User: A tryptophan sits right beside the pair of cysteines in this target, the thiol-disulfide oxidoreductase ResA from Alteromonadaceae. How does a 65-residue minibinder meet that surface?

Target: MIFISSLAHAAEPDAPTKAKLKMAPQWSLFDAQGNEVKSSDFKGKPLVIHFWATWCPYCKKLQPGLDKLYKKYQAQGLQMIAISSLEEEDAKPQEELTARGISFKTLINGDKVGMEKFFVSGTPTTFFINAQGQVVVATRLSDPNDPRLEQVVKSLLPN

Starting binder: QDFEIDGQYAAFREMLRELEEEVDLSDHEALRRATKAKLKARGEEGHFPTNPEDVLRMIERVKKQ

The two are predicted to dock like this:
Amino acid sequence: MIFISSLAHAAEPDAPTKAKLKMAPQWSLFDAQGNEVKSSDFKGKPLVIHFWATWCPYCKKLQPGLDKLYKKYQAQGLQMIAISSLEEEDAKPQEELTARGISFKTLINGDKVGMEKFFVSGTPTTFFINAQGQVVVATRLSDPNDPRLEQVVKSLLPN
Amino acid sequence: QDFEIDGQYAAFREMLRELEEEVDLSDHEALRRATKAKLKARGEEGHFPTNPEDVLRMIERVKKQ
């Protein structure tokens, strides 16, 4: 059956689209200092997860754009974390972010979480998760200046 | 709706299965060359690892699904 929404003066009824939003998976990983970070640590807050690797040139291009959004919106509750995966044994992903002035941190050894829980198929892949824990958008955009990145971030915030 | 995520995972799984079918996985140089060729044909260079150890791990994980 075709469900046709009214085109009256009100905003479109997107309930079916909203009802299709899937909950982000639960996960636990470690940062470079050995601290455990869990998905539950972000409960009730909007979260951006950036899957990347140190060998990924498009990730390096994107990261300053994500960091600009993180700095701009973190006072409004935006959380942002990277997850590094598919690294060679001697990779230093946190040191690389720090050296480039990126202010969000990265978790490491994210291979299993990325492929098995988030179904990541390449990098960068960025998940935009609302305060209810639902994935609003997942994207492989790598242009740090793409206006859709900020549009999605703003949609996560309470305004 | 989404920015191309769902269909891309299915294509990724298929690429890995093709590699397993077409390449002697113990021949790491052949695996590297075949991986690079498939990524180039798909416009995915720079988005995936090409070192054989990572490719083999990706193949193993996809097979467990």

Advisor: That tryptophan is the target's Trp55. A loop of the binder lies against it and against the target's Tyr58 and Ser121 to Thr123. The binder's third helix covers Leu86 and the region around Met115, while its opening residues and first helix reach Phe119 to Ser121 and Val137 to Leu141. All the structures and changes in binding discussed here are predictions, with no measurement behind them.

User: What does His47 to Phe do, in the binder's loop?

Advisor: It is predicted to be strongly deleterious. His47 rests against the target's Tyr58 and hydrogen-bonds with Thr123 through both backbone and side chain. With Phe, the binder has no reliable placement. A phenyl ring cannot make the side-chain bond, which may be part of the reason.

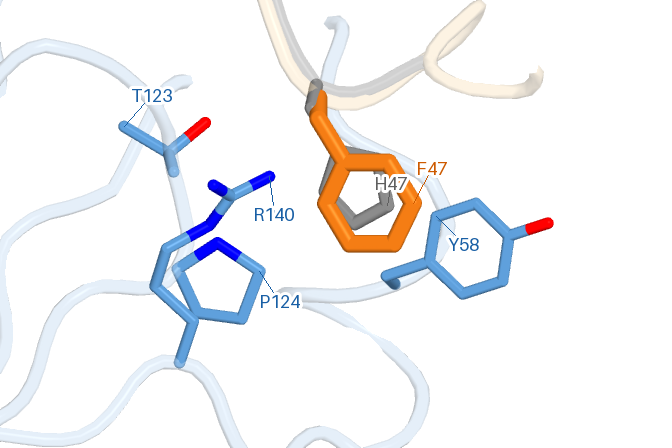
His47 to Phe near the target's Tyr58, Thr123 and Arg140, with the old side chain gray, the new one orange and target residues blue. In every panel, a dashed line is a polar contact in that particular model; the description keeps to bonds found in a majority of the models.

User: And next door, Phe48 to Ile?

Advisor: This design comes out far behind the starting one in the prediction. Phe48 lies on the target's Ser121 and Gly122, and without it the docking becomes uncertain. Glycine leaves backbone exposed, which a flat ring probably covers better than a branched side chain.

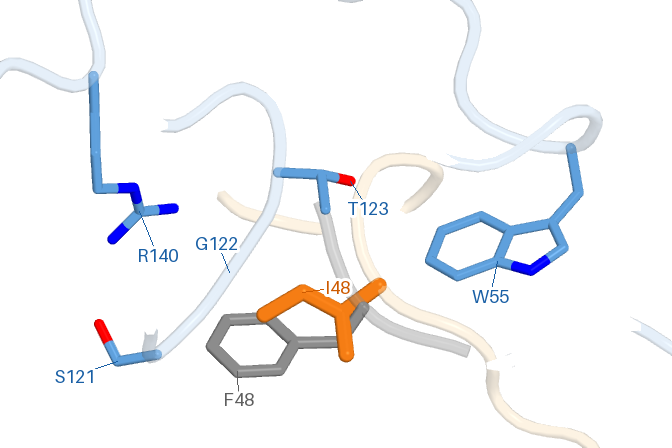
Phe48 to Ile, overlaid on the earlier pose, with the target's Trp55, Ser121 and Gly122.

User: How does His47 to Trp fare?

Advisor: The prediction puts it well behind, with no dependable binding arrangement. Trp has a ring nitrogen that can donate a hydrogen bond, as His does, but its larger rigid ring may not fit between the target's Tyr58 and Thr123.

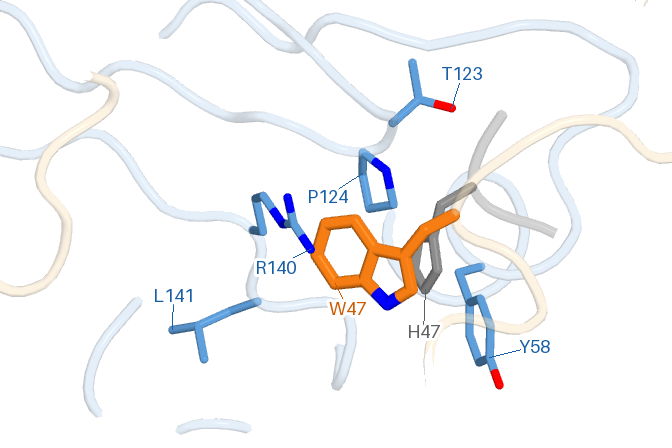
His47 to Trp beside the target's Tyr58, Thr123 and Arg140.

User: What about Arg61 to Ile, in the third helix?

Advisor: It comes out ahead in the prediction and becomes the best design so far. Arg61 touches the target's Asp111, Lys112 and Met115 and forms a salt bridge with Glu116. Ile gives up the bridge but packs against Asp111, Met115 and Glu116. A compact hydrophobic group may suit the methionine, and it removes a positive charge near Lys112. Elsewhere, the binder's Arg57 gains contact with Asp111, while its Phe3 and Ile5 lose some packing.

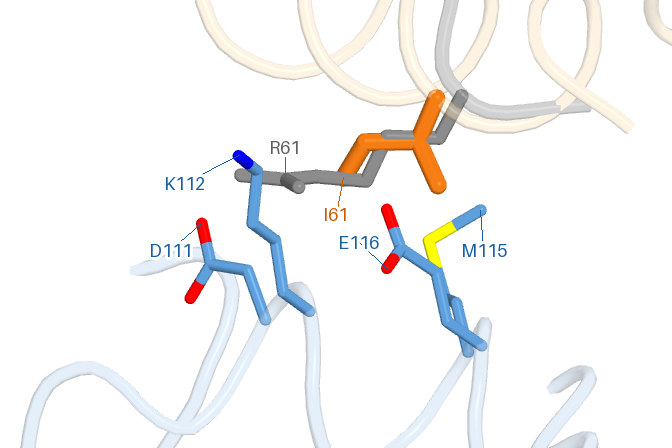
Arg61 to Ile among the target's Asp111, Lys112, Met115 and Glu116.

User: With Ile61 in place, what does His47 to Arg do?

Advisor: The mutation is predicted to be beneficial, so the best design so far now carries Arg47 and Ile61. Arg keeps the packing on the target's Tyr58 and the backbone pairing with Thr123. Its side chain bonds to the backbone of the target's Arg140, whereas His bonds to that of Thr123. A long, flexible donor apparently gains enough to offset the two arginines being close. The binder's Ile5 also picks up contact with Phe127, and its Gln8 with Arg140.

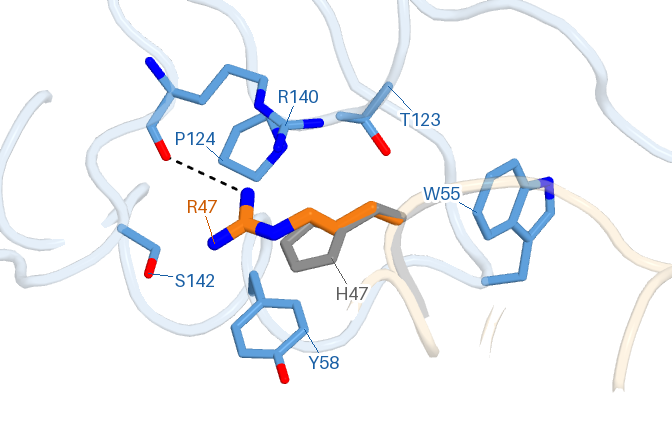
His47 to Arg with the target's Tyr58, Thr123, Arg140 and Ser142.

User: How does Phe48 to Ile behave in this new setting?

Advisor: Again it is predicted to be highly deleterious, and the binder's position is left unresolved. The ring over the target's Ser121 and Gly122 seems to matter whether the preceding binder residue is His or Arg.

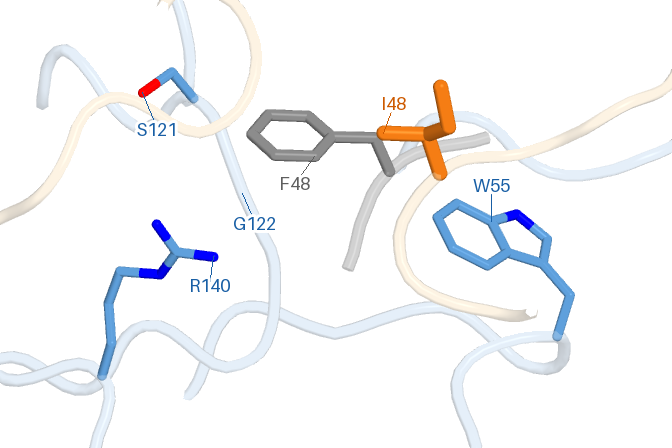
Phe48 to Ile near the target's Trp55, Ser121 and Gly122.

User: What happens with Pro49 to Lys, in the same loop?

Advisor: It falls far behind the best design so far in the prediction. Pro49 nestles against the target's Trp55 and Leu86. Lys still touches Trp55 and adds a salt bridge with Glu88, but it loses Leu86, as do the binder's Asp54 and Met58. The new charge pair seems a poor trade for hydrophobic cover and proline's stiffening of the loop.

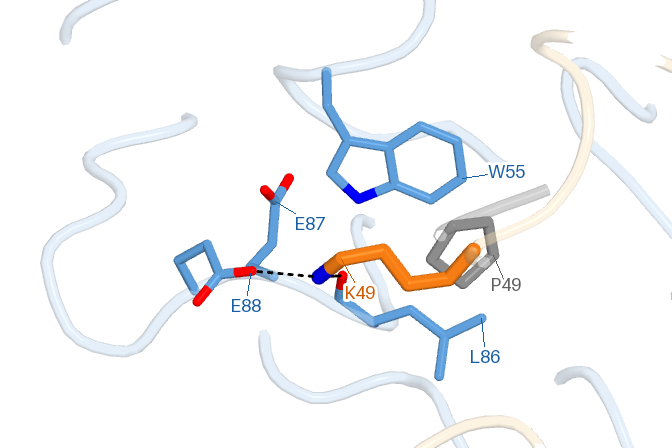
Pro49 to Lys with the target's Trp55, Leu86 and Glu88.

User: And Asp54 to Glu, in the third helix?

Advisor: That is predicted to be severely deleterious. Asp54 sits against the target's Leu86, and the Glu design yields no trustworthy complex. The extra carbon might crowd the site or push the negative charge toward the target's Glu87 and Glu88.

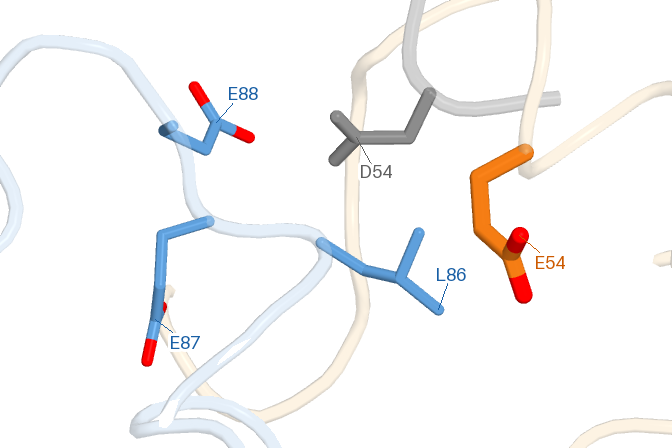
Asp54 to Glu beside the target's Leu86, Glu87 and Glu88.

User: What does reversing a charge with Arg47 to Glu do?

Advisor: The design comes out far behind in the prediction and has no clear docking position. An acid might seem a natural partner for the target's Arg140, but Arg47 bonds to that residue's backbone. A carboxylate cannot donate a hydrogen bond to a backbone carbonyl, which plausibly matters more than the charge pairing.

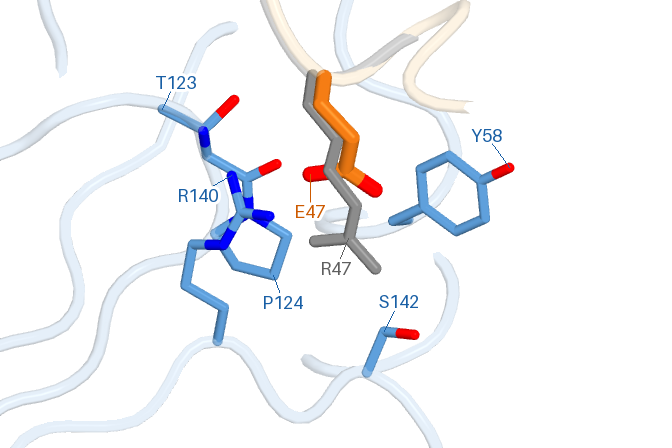
Arg47 to Glu, overlaid on the earlier pose, with the target's Tyr58, Thr123 and Arg140.

User: How about Tyr9 to Met, in the first helix?

Advisor: A strongly deleterious effect is predicted. Tyr9 packs along the target's Phe119, Val120 and Ser121 and hydrogen-bonds to the backbone of Met115. The replacement only grazes Phe119 and Ser121, and the binder's Phe12 and Gln65 lose their contacts with Met115. The binder's Asp54 also ends up near the like-charged Asp111. The tyrosine appears to steady this whole patch.

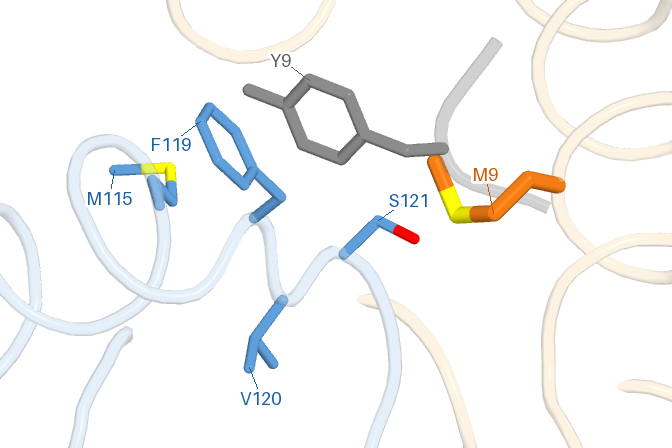
Tyr9 to Met with the target's Met115, Phe119, Val120 and Ser121.

User: What is the effect of Asn51 to Asp, in the loop before the third helix?

Advisor: It is predicted to be neutral, and Asn51 stays. Asn hydrogen-bonds to the target's Glu88, whereas Asp touches it and brings two negative charges together. That sounds costly, so the contacts don't explain the result, although water could be screening the charges.

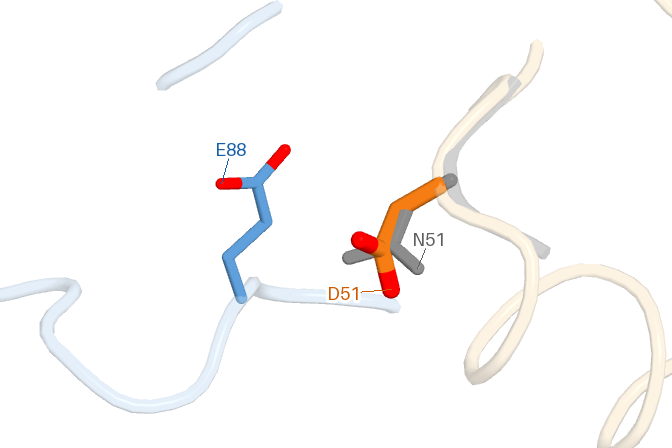
Asn51 to Asp next to the target's Glu88.

User: And Arg47 to Tyr?

Advisor: In the prediction it lands far behind, with no convincing placement on the target. The bond to the backbone of the target's Arg140 apparently cannot be replaced by a hydroxyl on a rigid ring. Taken with Phe and Trp, this suggests that rings bigger than histidine's fit badly here.

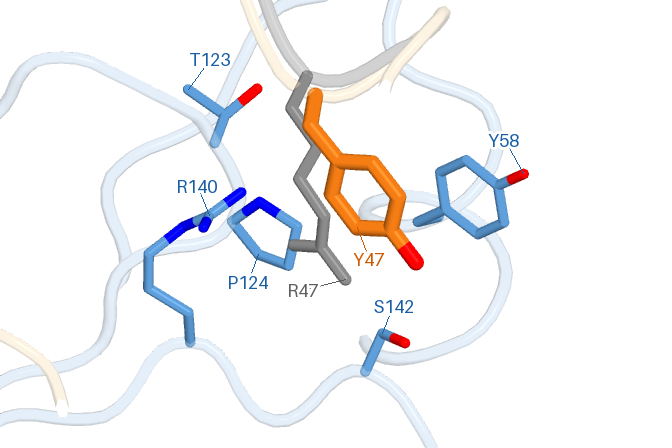
Arg47 to Tyr near the target's Tyr58, Thr123 and Arg140.

User: What does Glu4 to Pro do, near the start of the binder?

Advisor: The prediction is neutral, so the mutation is not carried forward. Both residues merely brush the target's Ala138. The binder's Arg47 gains a bond to the backbone of Thr123, while its Lys64 comes near the like-charged Lys112. Neither the acid nor a flexible backbone seems essential at position 4.

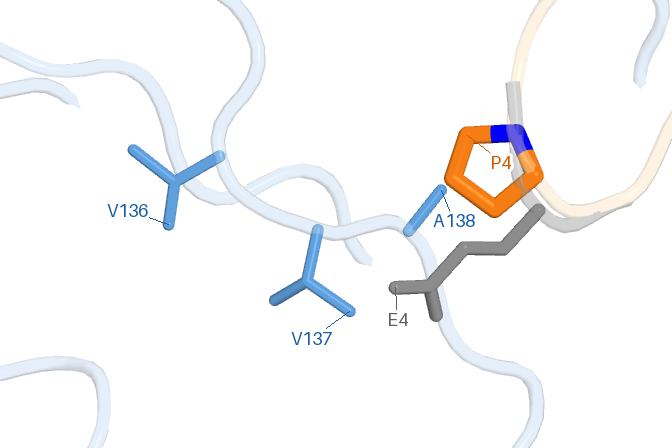
Glu4 to Pro alongside the target's Val136, Val137 and Ala138.

User: How does Tyr9 to His compare?

Advisor: It trails the best design so far by a wide margin in the prediction. His keeps contact with the target's Phe119 but loses Val120, Ser121 and the bond to the backbone of Met115. A polar ring alone is evidently insufficient, and tyrosine's reach probably counts too.

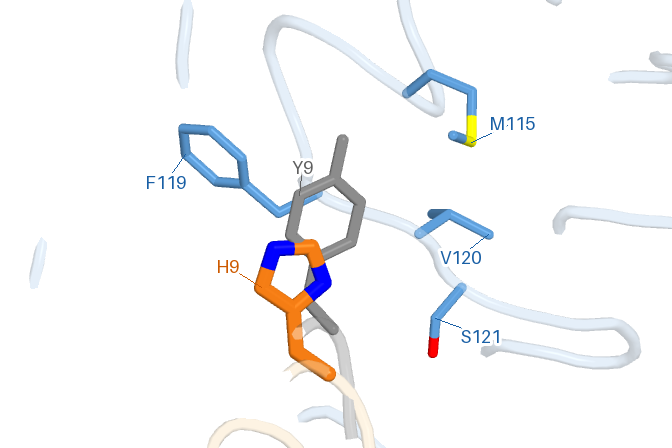
Tyr9 to His with the target's Met115, Phe119, Val120 and Ser121.

User: What about Arg57 to Ile, in the third helix?

Advisor: This mutation is predicted to be very deleterious. Arg57 packs against the target's Asp111 and forms a salt bridge with it, and with Ile the binding arrangement becomes uncertain. The same swap helps at binder position 61, but here it probably leaves an acid without its partner.

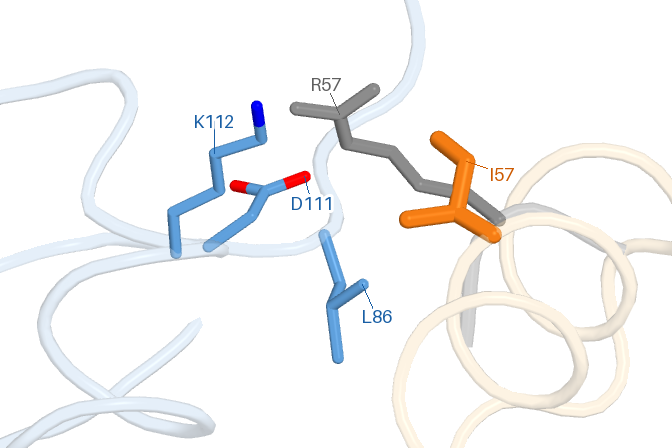
Arg57 to Ile, overlaid on the earlier pose, with the target's Leu86, Asp111 and Lys112.

User: And Glu4 to Lys?

Advisor: It comes out far behind in the prediction. Like Glu, Lys hardly reaches the target's Ala138, so local contacts offer no explanation. The interface shifts elsewhere: the binder's Ile5 loses Phe127, Phe12 trades Met115 for Gly122, and Phe48 loses Gly122, while Arg47 gains Ser142 and Met58 gains Ser121. Since Pro is tolerated, the added positive charge is a likelier cause than the missing acid.

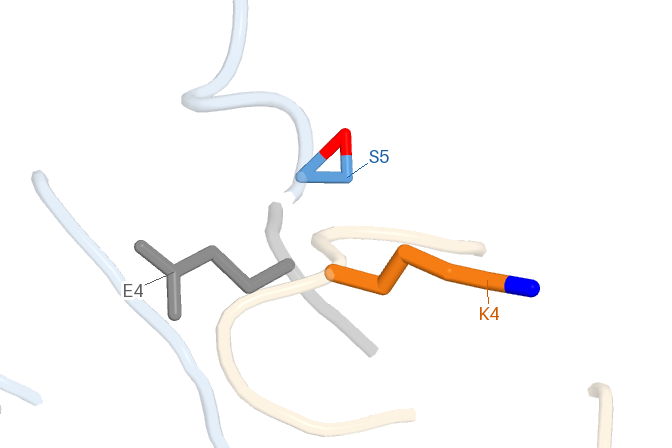
Glu4 to Lys, with the old binder overlaid on the new pose and the target's Ser5 drawn.

User: What does Asp54 to Val do?

Advisor: It is predicted to be strongly beneficial and becomes the best design so far. Val keeps the contact with the target's Leu86 and adds packing on Glu88, while the binder's Arg57 gains a hydrogen bond to the backbone of Glu87. A small hydrophobic side chain likely suits the leucine and removes a negative charge beside two glutamates, which also fits the poor prediction for Glu here.

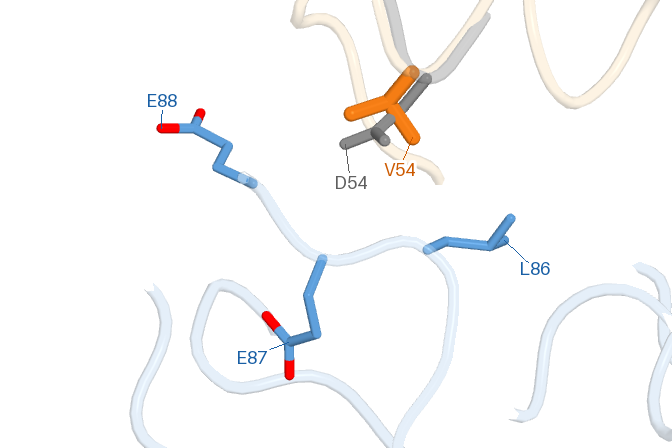
Asp54 to Val beside the target's Leu86, Glu87 and Glu88.

User: Which design is best overall?

Advisor: The one combining Arg61 to Ile, His47 to Arg and Asp54 to Val. It comes out far ahead of the starting design in the prediction, with a confidently modelled interface.

Final binder: QDFEIDGQYAAFREMLRELEEEVDLSDHEALRRATKAKLKARGEEGRFPTNPEVVLRMIEIVKKQ

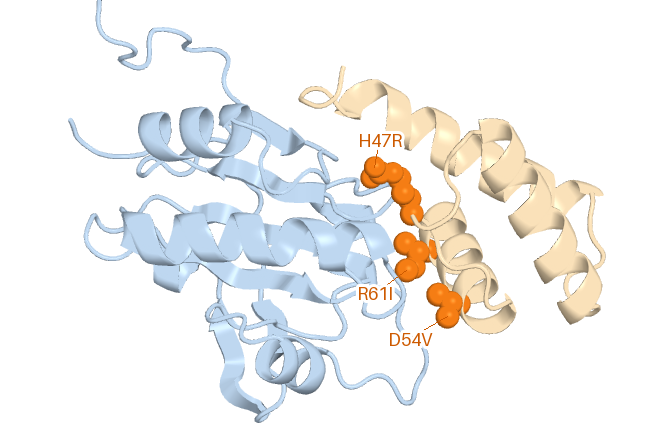
The whole final complex, with the target pale blue, the binder pale orange and side chains that differ from the start as orange spheres.

User: So what does this target want from a binder?

Advisor: The predictions favor small to medium hydrophobic side chains at binder positions 54 and 61, against the target's Leu86 and Met115, with Arg57 between them pairing with Asp111. In the loop, they favor a flexible hydrogen-bond donor, Arg, at 47, a flat Phe at 48 over Ser121 and Gly122, and Pro at 49 against Trp55 and Leu86. Position 9 does best with Tyr, which both packs and reaches the target's backbone. The binder's Phe3, Ile5, Phe12 and Met58 add hydrophobic contacts, though no mutation tests them.

The predictions disfavor large rings or an acid at 47, Ile at 48 or 57, acids at 54, Met or His at 9, and Lys at 4 or 49. They tolerate Pro at 4 and Asp at 51. Overall, they favor covering the target's hydrophobic residues and satisfying its exposed backbone over adding salt bridges wherever one could form.